# A minibinder against a CHY-type domain protein

Our target was a CHY-type domain-containing protein from a Gemmatimonadota bacterium. Its binding site was made largely of loops, flanked by helical stretches.

Target sequence: MNGEPVFGVGVDAQTRCSHWRGRHDTIALRMKCCERWMACFECHRECTDHPAEVWSIYERDQRAVLCGSCGETLTISEYFNTLSCLHCGTRFNPGCADHYHLYFEIE

Starting minibinder, 83 residues: GLSARERVNQRGVRLAAVAFRMFGEDSDEVVQLLIDIIKAKTDADKLRYLRRAVREIRRLNGGRISAEGQRLINRMIAIARAQ

Co-folded model of the target and the binder:
């Protein structure tokens, strides 16, 4: 995807994984701890041997969200403020907001 | 701090998560209407989208508005008024 591998279990061309296979489950996240693109948090747990680290509130300008539909990235701040990709318009799974704390510091 | 636009957008993202918890994948139209409300340029358009959202929420709940459905609607109204 856009020259960067996306890691995970059962990852498809739009970065869905075995854990999240819904129509809108089309994002991947760049993990702070290892800077790998992972299809989801559980994929990180299954594919690596280290604990996940969260991006701090001071790091929300990092391009840590990948749109699996078009291959473009968003900053964490942009992702927090949209329900769709800013580049291609595809809708993201809105339920992901319940899992932000696994990837990002929330204050 | 967050701008006024950012606060509205983030409230919208969190409310869309609520709609998804309530209706699962059947929430797509409600979520799209919430997006449409946030983007609307006129009060007439906001009201039109809001009426459609109420209709869809009622449809998803067997023709009724549950207590949870009413709370979702009230929060959509609050978002519409915040801009």
């Amino acid at each position: 995807m856009n020259g960067e591998p996306v890691f995970g279990v059962g990852v498809d061309a739009q970065t869905r994984c075995s854990h999240w296979r819904g129509r809108h489950d089309t994002i991947a996240l760049r993990m702070k701890c290892c800077e790998r693109w992972m299809a989801c948090f559980e994929c990180h747990r299954e594919c690596t041997d280290h604990p996940a680290e969260v991006w701090s509130i001071y790091e929300r300008d990092q391009r840590a969200v990948l749109c699996g539909s078009c291959g473009e990235t968003l900053t964490i701040s942009e992702y927090f403020n949209t329900l769709s990709c800013l580049h291609c318009g595809t809708r993201f799974n809105p339920g992901c907001a319940d899992h932000y704390h696994l990837y990002f510091e929330i204050e | 701090g967050l701008s006024a636009r950012e606060r509205v957008n983030q409230r919208g993202v969190r409310l869309a998560a609520v709609a998804f918890r309530m209706f699962g994948e059947d929430s797509d139209e409600v979520v799209q209407l919430l997006i449409d409300i946030i983007k609307a340029k006129t009060d007439a358009d906001k009201l039109r989208y809001l009426r459609r959202a109420v209709r869809e929420i009622r449809r998803l709940n067997g023709g009724r508005i549950s207590a949870e459905g009413q709370r979702l609607i009230n929060r959509m109204i609050a978002i519409a008024r915040a801009q």

The site offered nonpolar surface at target Leu83 and Pro94, and polar or charged groups at target Arg23, Asn81, Arg91 and Asp98. The binder met it with helices 1 and 2.

All structures and binding outcomes here were computed, and none was measured. At each step, replacements were made in the best binder so far, which we'll call the reference.

## Step 1

We began with p.Ala16Trp, p.Glu25Asn and p.Gln32Asn. The binder's Ala16, in helix 1, rested against target Leu83 and Pro94. On helix 2, its Glu25 grazed target Gly22 and Arg23, and its Gln32 hydrogen-bonded to target Arg91.

The predicted consequence was greatly weakened binding. No reliable pose emerged. Tryptophan may have overfilled the alanine's space, though the three replacements cannot be separated.

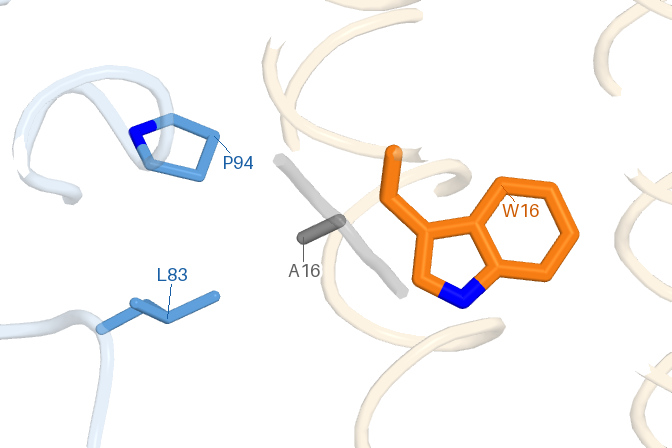
Here is p.Ala16Trp beside target Leu83 and Pro94, with the old side chain gray, the new one orange and target residues blue. Here and below, any dashes link polar atoms that lie close in one sampled model; the text counts only contacts that most of the models share.

## Step 2

Next came p.Gln10Arg, p.Thr42Arg and p.Arg81Glu. The binder's Gln10, in helix 1, lay against target Phe80 and Asn81; its loop residue Thr42 and helix 4 residue Arg81 made no lasting contact.

Modelling suggested a less potent binder than the reference. The new Arg10 only brushed those target residues, so lost packing may have contributed.

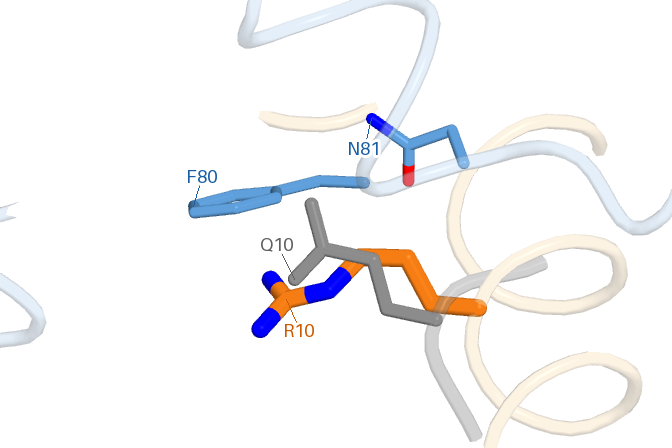
This view shows p.Gln10Arg with target Phe80 and Asn81.

## Step 3

This step combined p.Ala17Lys, p.Glu25Asp and p.Ile35Asn. The binder's Ala17, in helix 1, skimmed target Pro94, Gly95, Ala97 and Asp98. On helix 2, Glu25 grazed target Gly22 and Arg23, and Ile35 pressed against target Leu83.

Relative to the reference, this made a far poorer predicted binder. Its placement was uncertain. Lysine may have been too long, and asparagine too polar to cover a leucine.

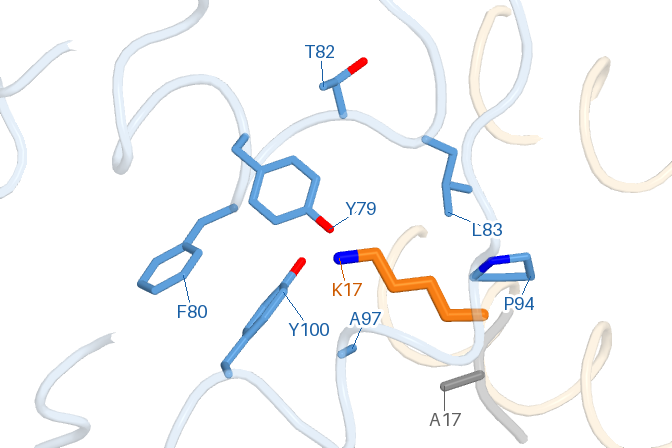
The p.Ala17Lys variant is laid onto the earlier pose, near target Phe80, Leu83, Pro94 and Ala97.

## Step 4

Helix 1 received p.Gln10His, p.Val13Leu and p.Phe20Leu. Its Gln10 had contacted target Phe80 and Asn81, its Val13 target Thr82 and Leu83, and its Phe20 target Pro94 and Gly95.

With these built in, the target was expected to find the binder a much looser partner. No convincing complex formed. Both leucines preserved hydrophobicity, so shape may have mattered, or the histidine may have been responsible.

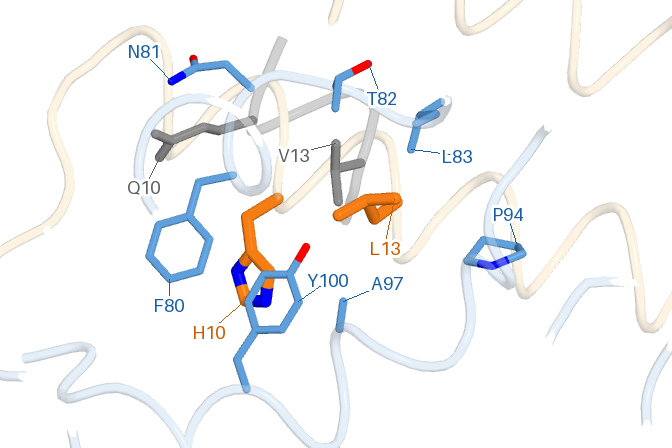
Both p.Val13Leu and p.Gln10His appear with target Phe80, Asn81, Thr82 and Leu83.

## Step 5

Then came p.Phe20Trp, p.Lys39Arg and p.Asp43Ala. The binder's Phe20 sat on target Pro94 and Gly95, while Lys39 in helix 2 and Asp43 in helix 3 had no regular target partner.

The modelled complex bound more tightly, and this variant became the reference. Its Trp20 extended the packing to target Asn93, and its Arg39 just reached target Ser84. The broader ring plausibly covered more of the loop, although it was never tested alone.

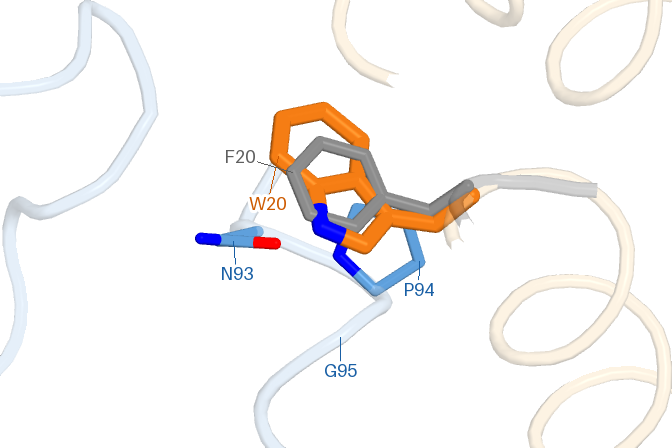
We see p.Phe20Trp alongside target Asn93, Pro94 and Gly95.

## Step 6

Here we had p.Asn9Lys, p.Asp28Glu and p.Gln32Arg. The binder's Asn9, in helix 1, leaned on target Asn81. Its Asp28, in helix 2, formed salt bridges with target Arg23 and Arg91 and a hydrogen bond with target His24; its Gln32 hydrogen-bonded to target Arg91.

Together, these strongly disfavored predicted binding. The binder's Lys9 kept the packing, and its Gln10 gained a hydrogen bond to target Asn81. But its Glu28 lost the bridge to target Arg23, and its Arg32 scarcely met target Arg91. A longer acid and an added positive charge probably suited these arginines poorly.

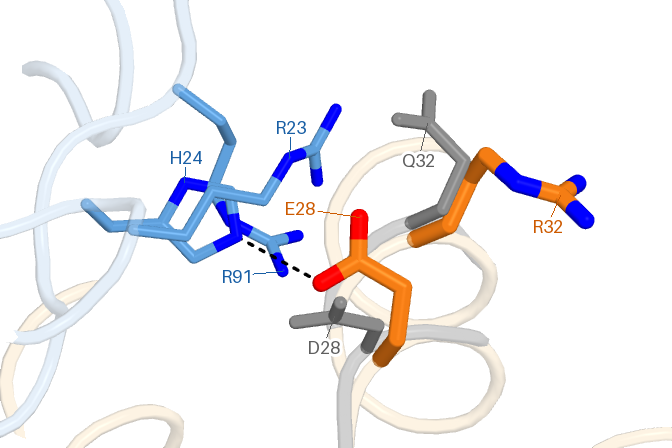
Target Arg23, His24 and Arg91 accompany p.Asp28Glu and p.Gln32Arg.

## Step 7

Back on helix 1 came p.Glu6Asp, p.Gln10Met and p.Gly12Ala. The binder's Glu6 had rested on target Asn81 and its Gln10 on target Phe80 and Asn81, while its Gly12 grazed target Leu83.

The computed result was much weaker binding. The new Asp6 and Ala12 kept similar contacts, but Met10 hardly touched its neighbors. As with arginine, the substitute perhaps fitted less well than glutamine.

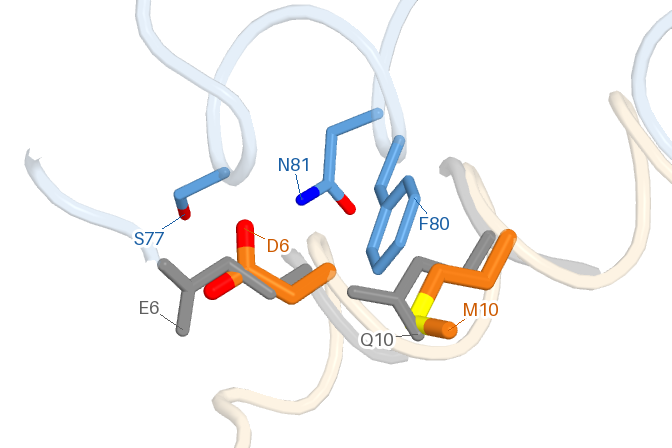
Here are p.Gln10Met and p.Glu6Asp near target Ser77, Phe80 and Asn81.

## Step 8

A single replacement, p.Ala80Leu, altered a helix 4 position with no persistent target contact.

Modelling suggested a more potent binder, which became the reference. Its Leu80 also stayed off the interface, yet packing appeared between binder Val31 and target Pro94, binder Ile35 and target Arg91, and binder Ile38 and target Thr82. Meanwhile, binder Gln10 and Trp20 lost packing with target Asn81 and Asn93, respectively, and binder Asp28 lost its hydrogen bond to target His24. Leucine may have acted indirectly, by adjusting how the helices sat together.

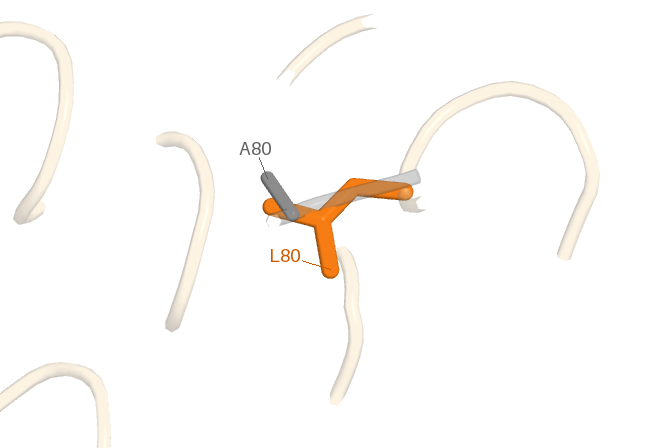
For p.Ala80Leu, the old binder is laid onto the new pose, with no target residue close enough to draw.

## Step 9

We moved to p.Gly12Ser, p.Glu29Arg and p.Ala44Arg. The binder's Gly12 lightly touched target Leu83; its Glu29 in helix 2 and Ala44 in helix 3 lacked stable target contacts.

These made a better predicted binder, carried forward as the reference. Its Ser12 still only grazed target Leu83, and neither arginine engaged the target. However, binder Ala17 gained a backbone-to-backbone hydrogen bond with target Pro94 and packing against target Gly95, while binder Glu6 eased off target Asn81. Helix 1 may have settled differently, but the contacts did not reveal which replacement helped.

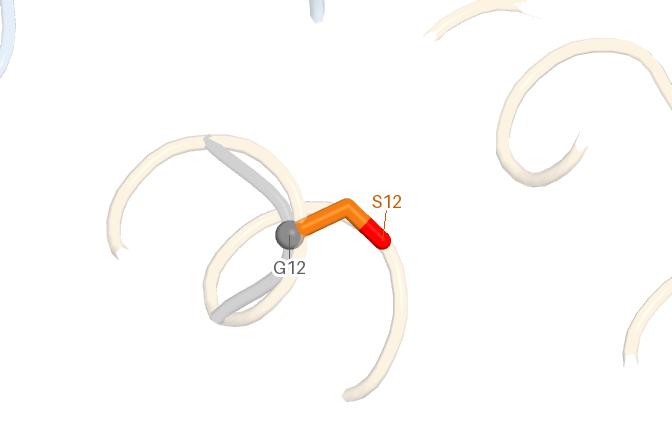
The p.Gly12Ser replacement appears without any target residue near enough to draw.

## Step 10

This variant carried p.Gln10Leu, p.Trp20Thr and p.Ile38Ser. The binder's Gln10 now only brushed target Phe80 and Asn81, its Trp20 covered target Pro94 and Gly95, and its Ile38, in helix 2, met target Thr82 and Leu83.

The target was predicted to find this a far looser partner. The binder could not be placed with confidence. Exchanging two bulky side chains for small polar ones probably removed useful packing.

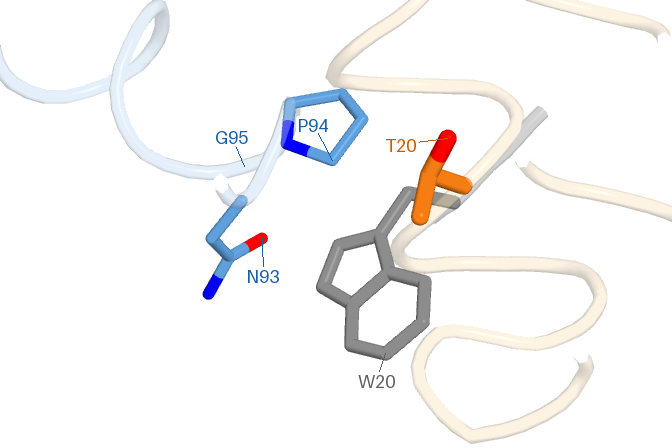
This is p.Trp20Thr beside target Asn93, Pro94 and Gly95.

## Step 11

Next were p.Val13Arg, p.Gln32Trp and p.Ile38Tyr. The binder's Val13 nestled against target Asn81, Thr82 and Leu83, its Ile38 shared the latter two, and its Gln32 grazed target Arg91.

The complex was computed to bind far less tightly than the reference. There was no dependable pose. All three side chains grew, and arginine may have forced a charge into closely packed surroundings.

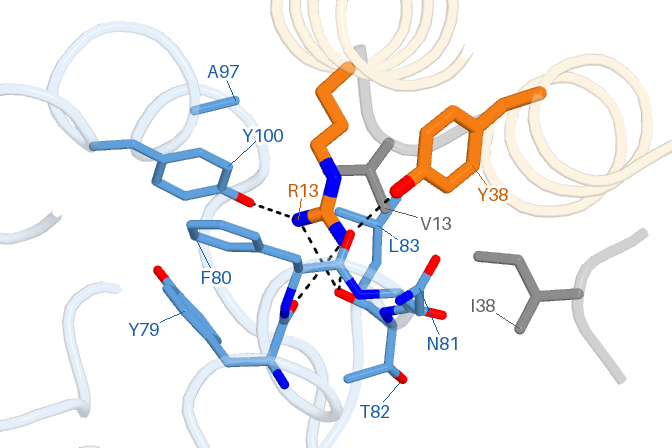
We see p.Val13Arg and p.Ile38Tyr around target Asn81, Thr82 and Leu83.

## Step 12

On its own, p.Ala17Asn changed the binder residue that lay against target Gly95 and shared a backbone hydrogen bond with target Pro94.

It heavily disfavored binding in the prediction. The new Asn17 hydrogen-bonded to target Asp98 and the backbone of target Pro94, and packed against target Ala97. Binder Gln10, Ala16 and Asp28 gained contacts too. But binder Val31 lost its packing with target Pro94, and binder Ile38 with target Thr82 and Leu83. The larger side chain may have tilted helix 2 away, at a cost the added contacts could not repay.

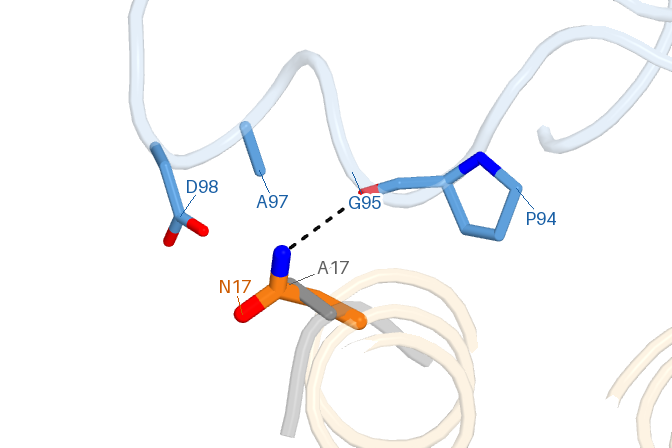
Target Pro94, Gly95, Ala97 and Asp98 are drawn with p.Ala17Asn.

## Step 13

Then came p.Glu6Ser, p.Val13Ile and p.Asp28Trp. The binder's Glu6 skimmed target Ser77 and Asn81, its Val13 fitted against target Asn81 through Leu83, and its Asp28 paired with target Arg91.

The predicted consequence was sharply weakened binding. No trustworthy arrangement emerged. Crowding by isoleucine, the lost salt bridge or removal of the glutamate could each have contributed.

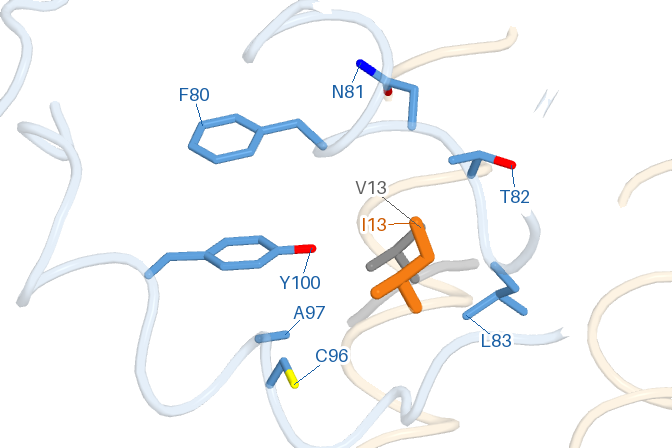
Here p.Val13Ile appears among target Phe80, Asn81, Thr82 and Leu83.

## Step 14

This step joined p.Asn9His, p.Trp20Thr and p.Val31Glu. The binder's Asn9 contacted target Asn81, its Trp20 target Pro94 and Gly95, and its Val31, in helix 2, target Arg91 and Pro94.

Modelling pointed to a much less potent binder. Its pose was unresolved. Losing the aromatic ring while adding a charge nearby probably undermined packing around target Pro94.

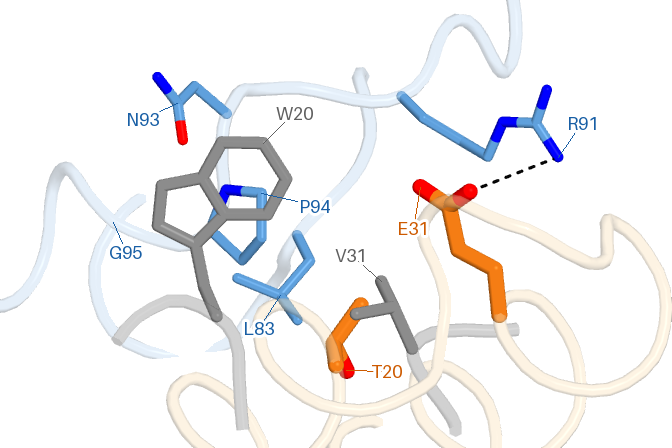
Both p.Val31Glu and p.Trp20Thr are shown with target Arg91, Pro94 and Gly95.

## Step 15

We turned to p.Arg14Tyr, p.Arg21Pro and p.Ile38Lys. On binder helix 1, Arg14 brushed target Ala97 and Arg21 formed a salt bridge with target Asp98; binder Ile38 rested on target Thr82 and Leu83.

Against the reference, this was a far poorer predicted binder. It found no reliable position. Proline removed the bridging charge and may have distorted the helix, while lysine probably suited the isoleucine's patch badly.

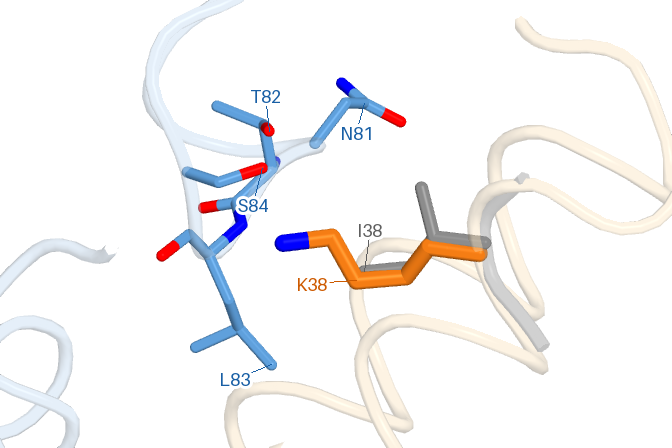
The p.Ile38Lys variant is laid onto the earlier pose beside target Asn81, Thr82, Leu83 and Ser84.

## Step 16

With p.Val31Gly, the binder gave up the side chain lying against target Arg91 and Pro94.

The target was expected to find it a much looser partner. No credible pose remained. This lone replacement suggested that valine mattered for packing, for keeping helix 2 firmer than glycine could, or both.

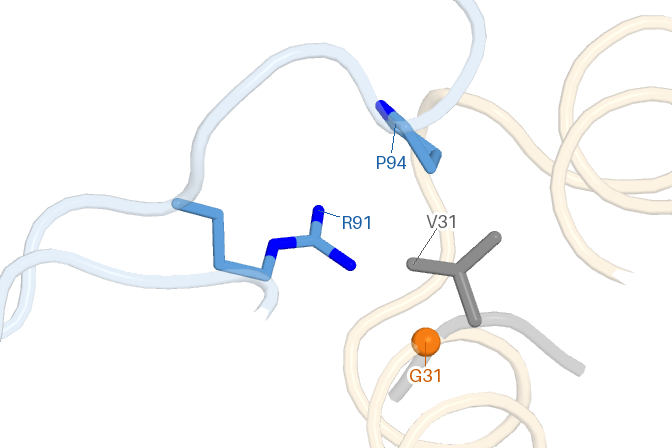
This view shows p.Val31Gly with target Arg91 and Pro94.

## Step 17

Another lone replacement, p.Glu6Leu, changed a helix 1 residue only lightly touching target Ser77 and Asn81.

The modelled complex bound far less tightly than the reference. Its geometry was uncertain, and such faint contacts did not explain so large a loss. This polar edge may have been a poor home for leucine.

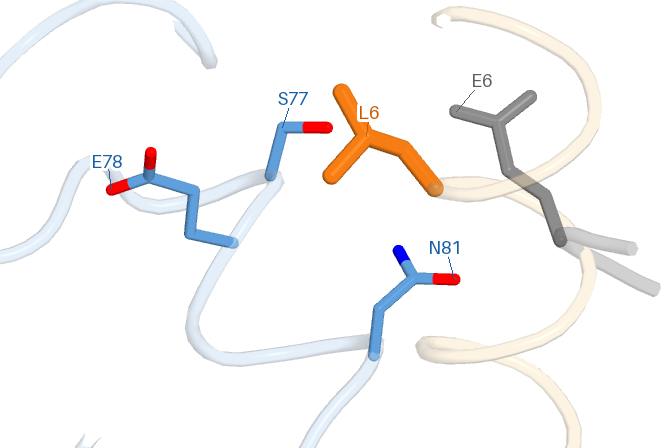
The p.Glu6Leu variant is overlaid on the earlier pose near target Ser77, Glu78 and Asn81.

## Step 18

Helix 2 received p.Asp28Trp, p.Ile35Asp and p.Ile38His. Its Asp28 had bridged to target Arg91, its Ile35 lay against target Leu83 and Arg91, and its Ile38 against target Thr82 and Leu83.

These disfavored predicted binding. The new Trp28 packed against target His24, Arg91 and Pro94. Binder Asp35 kept target Leu83 and hydrogen-bonded to target Ser84, while binder His38 retained its packing and hydrogen-bonded to the backbone of target Asn81. Target Arg91 regained a hydrogen bond from binder Gln32 but lost packing from binder Val31. The gains apparently could not offset the lost salt bridge and nonpolar surface.

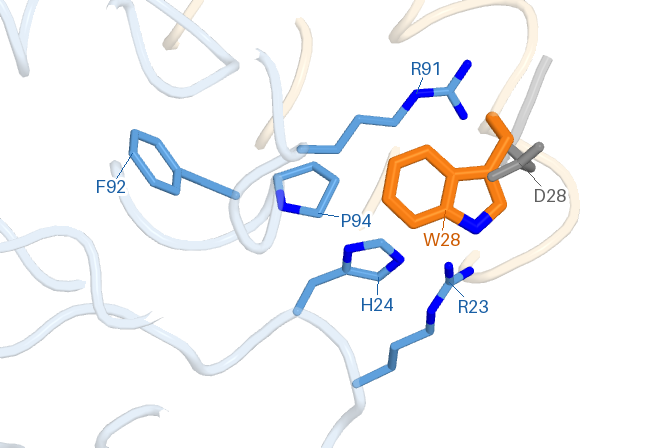
We see p.Asp28Trp near target Arg23, His24, Arg91 and Pro94.

## Step 19

Here the replacements were p.Asn9Ser, p.Ala16Asn and p.Ile35Pro. The binder's Asn9 leaned on target Asn81, its Ala16 on target Leu83, and its Ile35 on target Leu83 and Arg91.

The computed consequence was much weaker binding. No pose was convincing. Proline probably disturbed helix 2, and asparagine may have been too large and polar beside target Leu83.

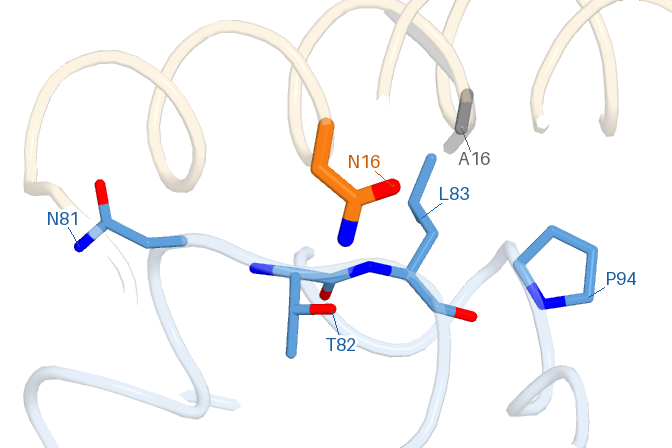
The p.Ala16Asn variant is laid onto the earlier pose by target Asn81, Thr82, Leu83 and Pro94.

## The resulting design

The best design came from step 9 and carried p.Gly12Ser, p.Phe20Trp, p.Glu29Arg, p.Lys39Arg, p.Asp43Ala, p.Ala44Arg and p.Ala80Leu. It was predicted to bind far better than the start, through a confidently modelled interface.

Final sequence: GLSARERVNQRSVRLAAVAWRMFGEDSDRVVQLLIDIIRAKTARDKLRYLRRAVREIRRLNGGRISAEGQRLINRMIAILRAQ

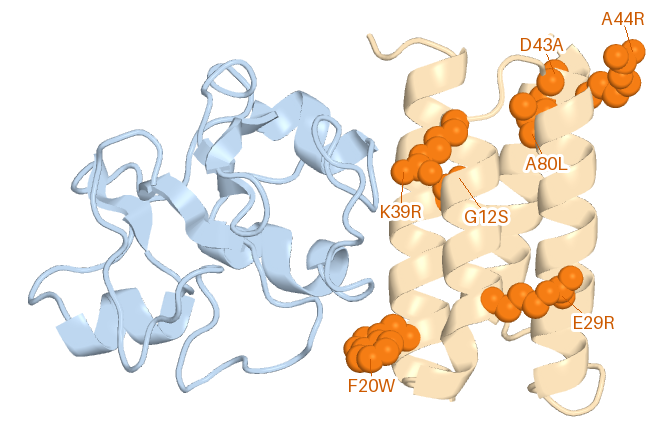
The whole final complex shows the target in pale blue, the binder in pale orange and the changed side chains as orange spheres.

## What this target wanted

The predictions favored a close nonpolar fit around target Leu83 and Pro94. On binder helix 1, that meant compact Val13, small Ala16 and Ala17, and a broad aromatic at position 20, with the Ala17 backbone bonded to target Pro94. On helix 2, it meant hydrophobic Val31, Ile35 and Ile38.

Around that core, they favored complementary polar groups: binder Arg21 with target Asp98, binder Asp28 with target Arg91, and binder Arg39 hydrogen-bonded to target Ser84. They also favored keeping binder Glu6, Asn9 and Gln10 near target Asn81. Away from the interface, binder Leu80 helped.

They argued against enlarging the small helix 1 residues, stripping or charging the hydrophobic ones, putting proline in the binding helices, or trading packing for hydrogen bonds. Only binder positions 6, 17, 31 and 80 were tested alone, so the other preferences remained inferences from combined replacements.